The target was the probable endoribonuclease HigB1 from Mycobacterium tuberculosis.

Target sequence: MPPPDPAAMGTWKFFRASVDGRPVFKKEFDKLPDQARAALIVLMQRYLVGDLAAGSIKPIRGDILELRWHEANNHFRVLFFRWGQHPVALTAFYKNQQKTPKTKIETALDRQKIWKRAFGDTPPI

Starting minibinder sequence: MTKEEIEEKLKKLGFSPVYAKDIAKFLFELYKKYKPDDEELLKYIKKFAKSFKIFIKKIDNEQ

This is the structural model for those sequences.
């Protein structure tokens, strides 16, 4: 049985508030340590090919999903949602506890609204 | 093919040790799940590496 095709159907989008907006997600993501960024980037690619390890993704609230990686007690997260075939990365953060802080969830929900207002409820054809 | 062999091939393809370690974990899981022969696995490693480098450039160039 062949493994999943790496040329996935959708692509990751990265949060910014408008077409010409600041690269908000990238700035947050770049604050993470090299190992966490690499692990999360690998998980992002695995998501596109549809072959994720158990526990790498959890539903959080509404349509918000969480990519999860940790090393020891250091937990690293990307909150995202599905915009048609495209995952949109909304926020990235570190935490030293397992539970996702309410403020991060609220940020992701707000950014999802901003994204849809700026780019549409669904991606263009 | 072992996970360590996959990791070394990724390093020779230009991945940093950090990326090579995590990509090799994933590719070894695929190897165990789909049981490709070594030639099929090598083709997949090269295809994934090409796609992954494009993705890294995309996120690095995000403005």
């Amino acid at each position: 049985m062949p493994p999943p095709d790496p040329a996935a159907m959708g692509t990751w989008k990265f949060f910014r508030a408008s077409v010409d907006g600041r690269p908000v997600f990238k700035k947050e993501f770049d604050k993470l340590p090299d190992q966490a960024r690499a692990a999360l980037i690998v998980l992002m690619q695995r998501y596109l090919v549809g072959d994720l390890a158990a526990g790498s993704i959890k539903p959080i609230r509404g349509d918000i999903l969480e990519l999860r990686w940790h090393e020891a007690n250091n937990h690293f997260r990307v909150l995202f949602f599905r915009w048609g075939q495209h995952p949109v990365a909304l926020t990235a953060f570190y935490k030293n506890q397992q539970k996702t802080p309410k403020t991060k969830i609220e940020t992701a929900l707000d950014r999802q609204k901003i994204w849809k207002r700026a780019f549409g409820d669904t991606p263009p054809i | 093919m072992t996970k360590e062999e996959i990791e070394e091939k990724l390093k020779k393809l230009g991945f940093s040790p950090v990326y090579a370690k995590d990509i090799a974990k994933f590719l070894f899981e695929l190897y165990k799940k789909y049981k490709p022969d070594d030639e099929e696995l090598l083709k997949y490693i090269k295809k994934f590496a090409k796609s992954f480098k494009i993705f890294i450039k995309k996120i690095d160039n995000e403005q």

All structures and binding changes described here were predicted by computation, and none was measured.

## Design 1: F26Y

With the starting binder as the template, F26Y left the modelled interaction about as strong as before. On binder helix 2, F26 had rested against target R46. The tyrosine kept that contact, reached target V42 and hydrogen-bonded to target D51. Binder K33 lost its salt bridge to the same aspartate, so one polar contact may simply have replaced another. The substitution was not kept.

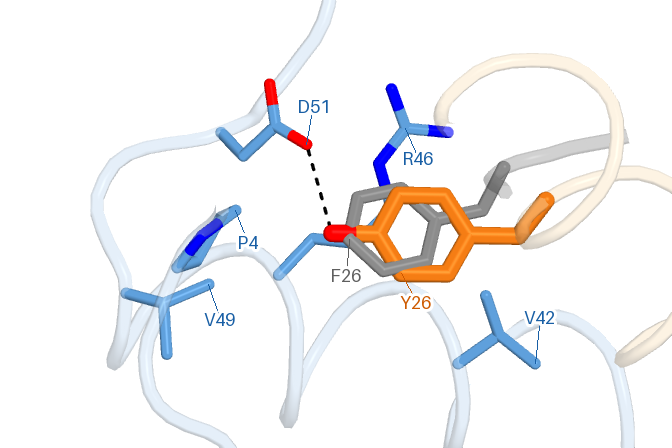
F26Y, with the old side chain in gray, the new one in orange, and target residues including V42, R46 and D51 in blue. In every panel, a dashed line is a polar contact in that particular model; a bond that most other predictions lack is treated as absent in the text.

## Design 2: F52Y

F52Y, on helix 3, weakened the modelled interaction. The phenylalanine had lain against target I41, V42 and Q45, whereas the tyrosine design could not be placed reliably. A hydroxyl may be costly to bury on this largely nonpolar patch. The template retained F52.

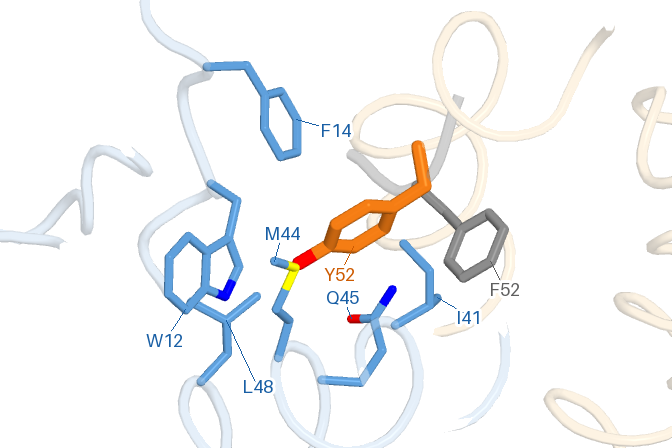
F52Y near target I41, M44 and Q45, with the old binder laid onto the new pose.

## Design 3: F26E+Y44N+S51Y

With F26E+Y44N+S51Y, the modelled interaction became far weaker, and the design was dropped. In the template, F26 met target R46, Y44 lay along target P3, P4 and P6 while hydrogen-bonding to the P4 backbone, and S51 grazed target P6 and Q45. No dependable pose emerged for the variant. Either lost aromatic ring, or crowding at position 51, could have been responsible.

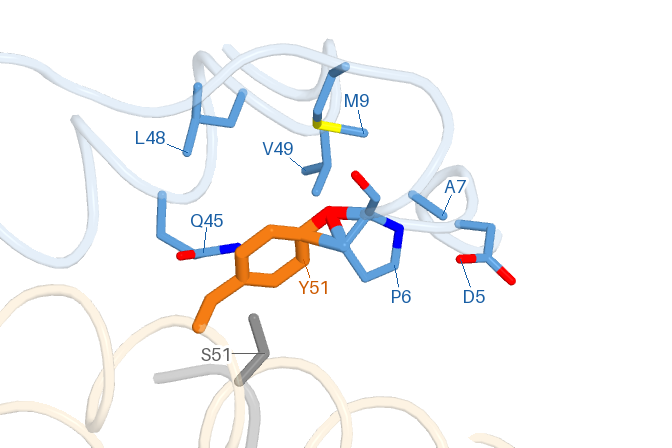
S51Y with target P6, M9, Q45 and V49.

## Design 4: I56Y

I56Y made little difference to the strength of the modelled interaction. The helix 3 isoleucine had only brushed target I41, and the tyrosine found no consistent partner. The binder shifted, bringing its I23 and F26 against target Q45 while its K47 lost a salt bridge to target D5. Gains and losses apparently balanced, and the template stayed unchanged.

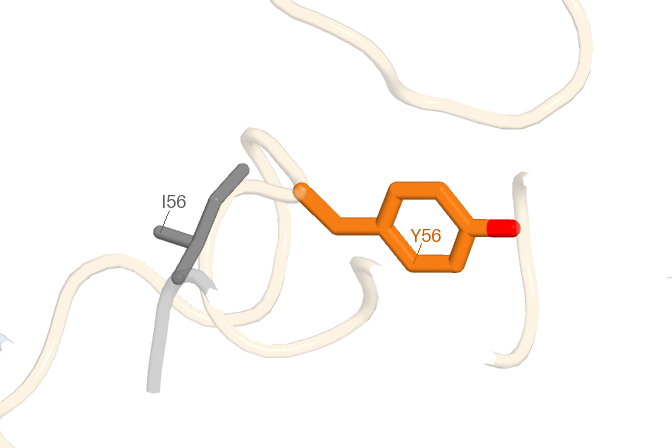
I56Y, with the old binder laid onto the new pose and no target residue near enough to draw.

## Design 5: K58I+D60E

K58I+D60E strengthened the modelled interaction and became the template. Near the end of helix 3, K58 had touched target F14 and hydrogen-bonded to the backbone of target W12, but sat close to the positive charge of target K13. Isoleucine removed both the charge and the bond, and only skimmed F14. The longer E60 formed a backbone hydrogen bond with target K26, which D60 had hardly reached, and binder I59 gained contact with target I41. Relief of repulsion or the new contacts might have helped, but neither substitution was tested alone here.

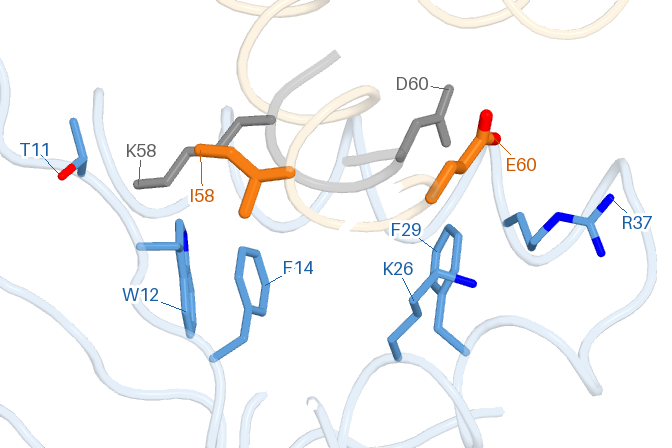
K58I+D60E with target W12, F14, K26 and F29.

## Design 6: Y34G+F55S+E62I

Y34G+F55S+E62I gave a much weaker modelled interaction, with no trustworthy pose. Binder Y34 had covered target P2, P3 and P4, binder F55 had met target Q45, and E62 in the binder's tail had formed a salt bridge with target R16. Stripping away aromatic surface and a complementary charge probably undermined several parts of the interface together. None of these substitutions was carried forward.

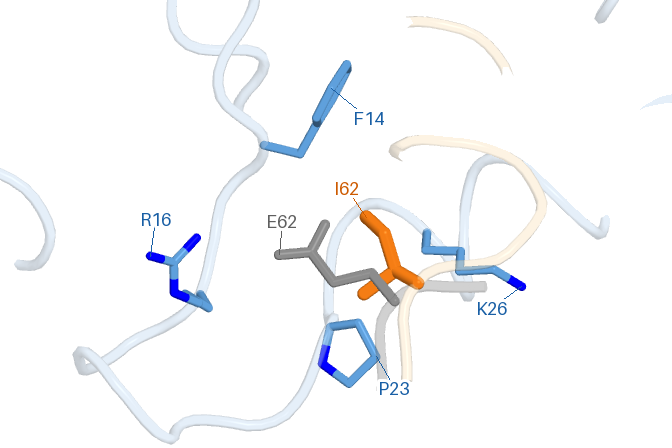
E62I with target F14, R16, P23 and K26.

## Design 7: Y19R+Q63W

After Y19R+Q63W, the modelled interaction weakened sharply, so the template stood. Y19 on helix 2 had covered target A38 and I41, while the binder's terminal Q63 lightly touched target G21 and P23. Arginine seemed a poor match for the nonpolar patch, but the variant's placement was uncertain, and the bulky tryptophan could also have contributed.

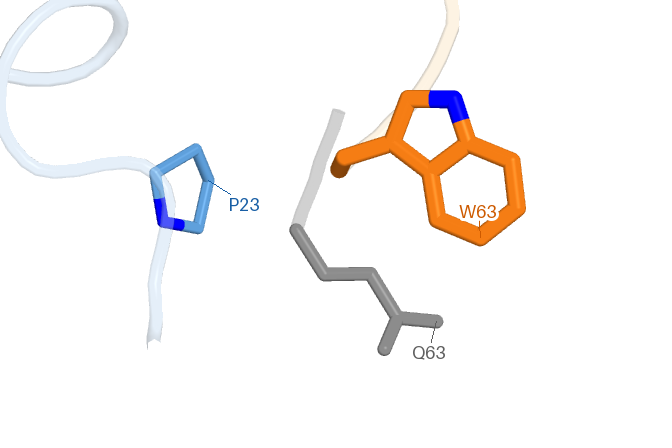
Q63W beside target P23.

## Design 8: K47Y

K47Y neither strengthened nor weakened the modelled interaction appreciably. On helix 3, the lysine had paired with target D5 and leaned on target P6. Tyrosine gave up the salt bridge, kept P6 and added target A7. Ring contact may have compensated for the lost charge pair, although contacts elsewhere changed too. K47 remained in the template.

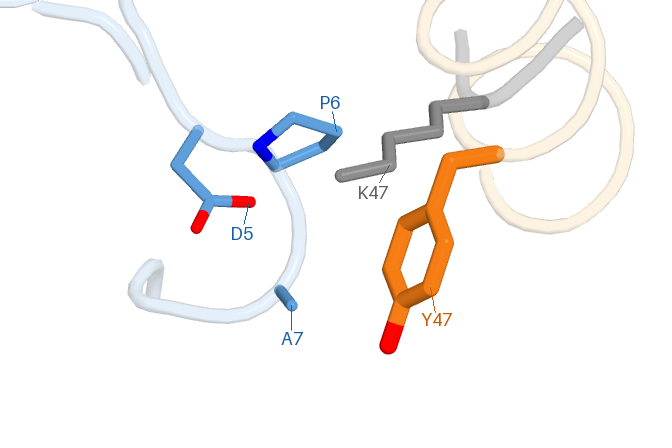
K47Y with target D5, P6 and A7.

## Design 9: F26Y+F48Y

F26Y+F48Y produced a stronger modelled interaction, and both substitutions were kept. Y26 again hydrogen-bonded to target D51 while staying against target V42 and R46. On helix 3, F48 had contacted target P6 and V49; Y48 kept P6 and added a hydrogen bond to the backbone of target P4. Since F26Y alone had been neutral on an earlier template, the gain plausibly came from F48Y or from the pairing. Each new hydroxyl had a polar partner within reach.

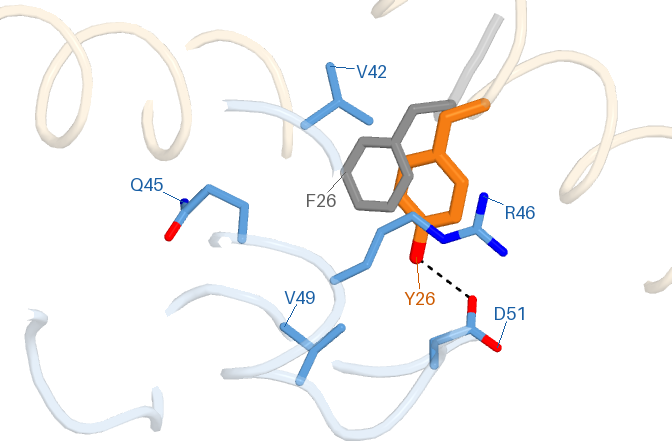
F26Y with target V42, R46, V49 and D51.

## Design 10: F55L+E60K

With F55L+E60K, the modelled interaction grew stronger, making this design the template. On helix 3, F55 had sat among target W12, F14, I41, M44 and Q45. The smaller leucine retained W12, F14 and I41, and nearby binder F52 and I58 gained contact with target I41 and F14, respectively. Leucine may have let the helix settle more comfortably. Position 60 only grazed target K26 before and after, so its contacts did not reveal what the charge reversal contributed.

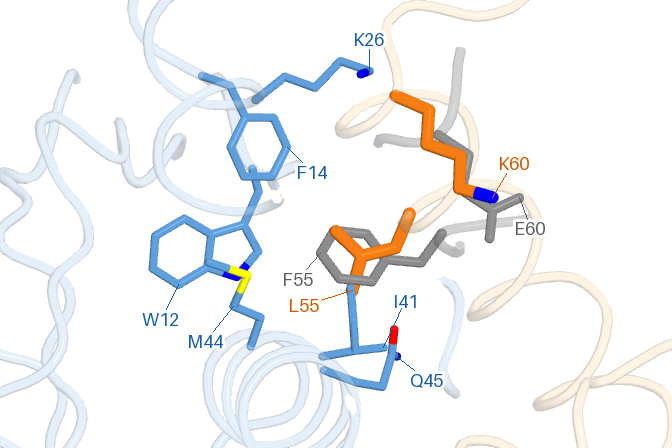
F55L+E60K with target W12, F14, K26 and I41.

## Design 11: K47W

K47W left the modelled interaction essentially level and was not adopted. The lysine had touched target P6, whereas tryptophan lay against target P4 and V49. Other binder residues picked up target M1, but binder Y34 lost target P3 and P4. The large ring seemed to redistribute contacts along the target's N-terminal loop without a net benefit.

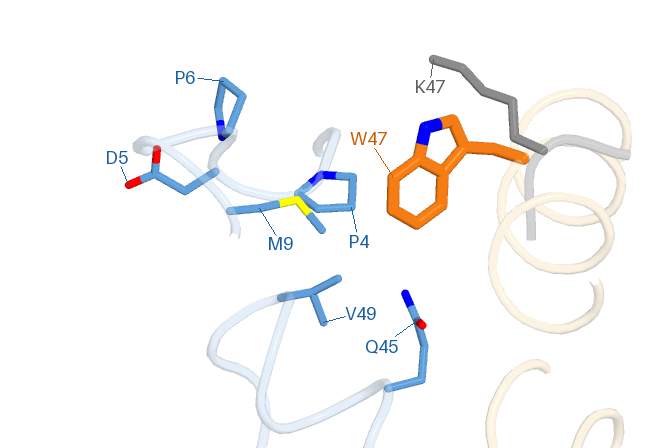
K47W with target P4, D5, P6 and V49.

## Design 12: I58K

I58K, a return to the starting residue, made the modelled interaction stronger and entered the template. Like isoleucine, lysine contacted target F14, but it also restored the hydrogen bond to the backbone of target W12. Binder N61 gained a hydrogen bond to target R16. These bonds apparently outweighed the nearby like charge of target K13. The gain in design 5 might therefore have come from D60E, or the preference at position 58 might have changed with its neighbors.

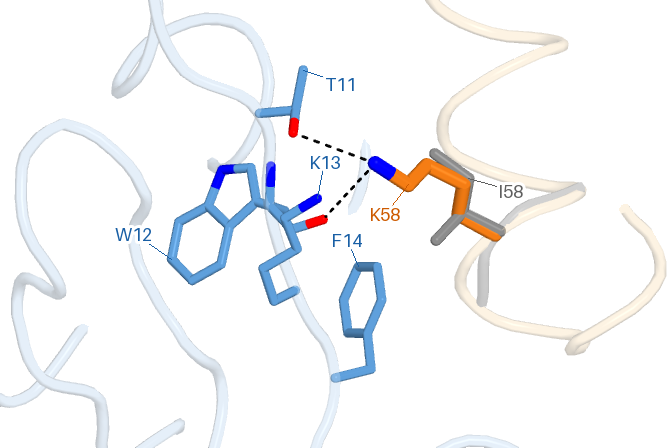
I58K with target T11, W12, K13 and F14.

## Design 13: L30F+S51A

L30F+S51A yielded a weaker modelled interaction and was set aside. On helix 2, L30 had scarcely reached target P4 and D51, while F30 lay against target P3 and P4. However, binder Y34 lost target M1 and P4. On helix 3, alanine removed the hydrogen bond from S51 to target Q45 and loosened contact with target P6. Either the lost bond or competition between the binder's rings could have explained the decline.

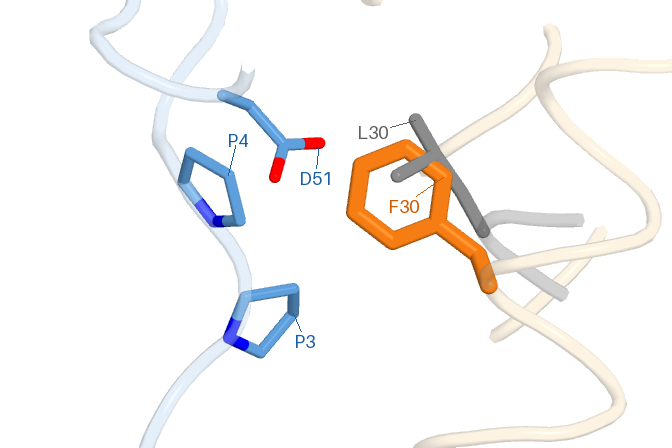
L30F with target P3, P4 and D51.

## Design 14: Y19W+L55W

Y19W+L55W greatly weakened the modelled interaction, and neither substitution was retained. Y19 had rested on target R37, A38 and I41, and L55 had fitted among target W12, F14, I41 and M44. The variant had no reliable pose. Tryptophan may have been too large at either site, a reading consistent with the success of the leucine-bearing design 10.

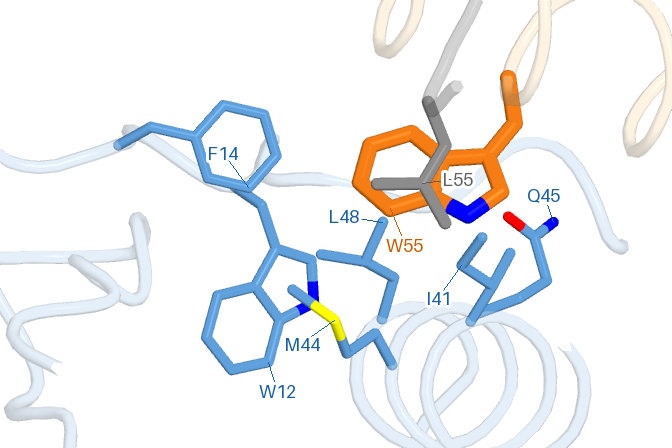
L55W with target W12, F14, I41 and M44.

## Design 15: L41Q+Y44Q+I59V

Under L41Q+Y44Q+I59V, the modelled interaction was far weaker, and the template was left alone. Binder Y44 had touched target P3, and binder I59 had met target F14 and F29. Binder L41 had no lasting target contact, so any effect there might have acted through the binder's own fold. All three substitutions reduced nonpolar surface on helix 3, but without a credible pose the cause remained unresolved.

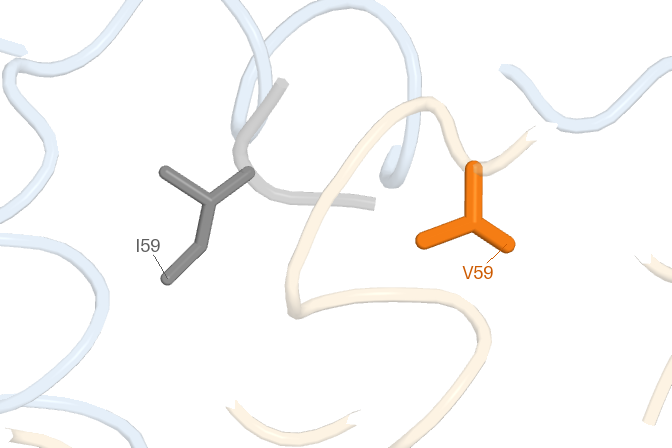
I59V, with the old binder laid onto the new pose and no target residue within drawing range.

## Design 16: D22A+L30F+S51A

D22A+L30F+S51A strengthened the modelled interaction and became the template. It differed from design 13 only by D22A, so that substitution accounted for the turnaround in this background. On helix 2, D22 had touched target A38 and hydrogen-bonded to the backbone of target A39, but lay near the negative charge of target E71. Alanine kept just the A38 contact, probably easing repulsion or the cost of burying a carboxylate.

F30 met target P3, and A51 met target P6. Target D51 gained a salt bridge from binder K33 and a hydrogen bond from binder Y34, while binder E29 lost its salt bridge to target R46.

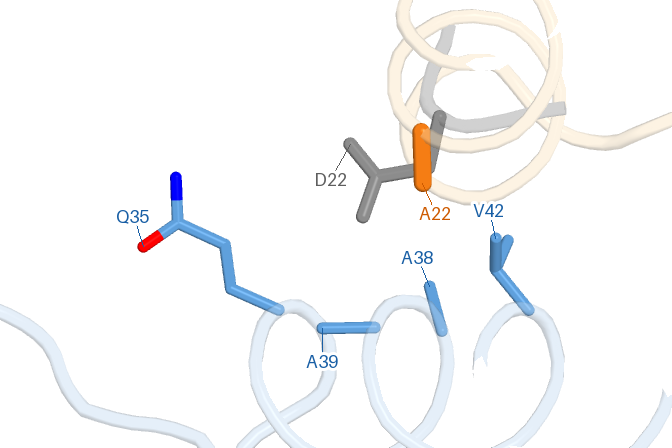
D22A with target Q35, A38, A39 and V42.

## Design 17: Y44M+I59L

Y44M+I59L led to a weaker modelled interaction and was not kept. Methionine preserved the tyrosine's contact with target P3. Leucine, like isoleucine, met target F14, F25 and F29, and it added target K26. These local contacts did not explain the result. Farther away, binder K33 and Y34 lost their bonds to target D51, which may have mattered more than the return of the salt bridge between binder E29 and target R46.

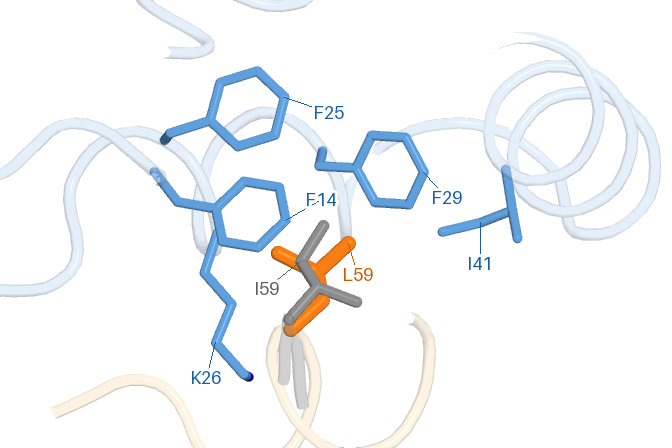
I59L with target F14, F25, K26 and F29.

## The final template

Design 16 was the best overall, with a far stronger modelled interaction than the start and a confidently predicted interface. It carried D22A+F26Y+L30F+F48Y+S51A+F55L+D60K relative to the starting binder.

Final sequence: MTKEEIEEKLKKLGFSPVYAKAIAKYLFEFYKKYKPDDEELLKYIKKYAKAFKILIKKIKNEQ

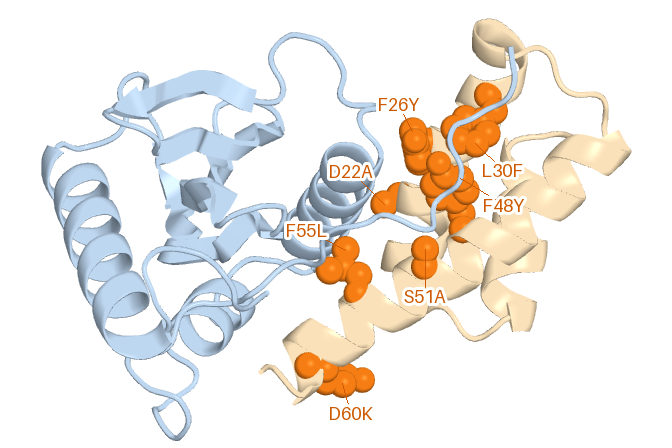
The final complex, with the target in pale blue, the binder in pale orange, and side chains that differ from the start as orange spheres.

## What the predictions favored

The predictions favored a nonpolar face on binder helix 3: F52 against target I41 and V42, a moderately sized L55 among target W12, I41 and M44, and I59 against target F14, F25 and F29. On helix 2, they favored Y19 over target A38 and I41, with a small, uncharged alanine at position 22.

Aromatic binder residues Y34, Y44 and Y48 lined the target's proline-rich N-terminal loop. Tyrosine was accommodated where its hydroxyl had a partner, as with binder Y26 and Y34 at target D51, and binder Y48 at the target P4 backbone. Around the edges, binder K33, K47 and E62 paired with target D51, D5 and R16, respectively, although position 47 also tolerated aromatic rings. Lysine was preferred to isoleucine at binder position 58 when compared directly. F30, A51 and K60 were carried along without evidence of individual benefit.

The predictions argued against a hydroxyl on the ring at binder position 52 and against aspartate at 22. Less specifically, because the substitutions came in groups, they disfavored replacing interface aromatics with small or charged residues, and placing tryptophans at 19 and 55 together.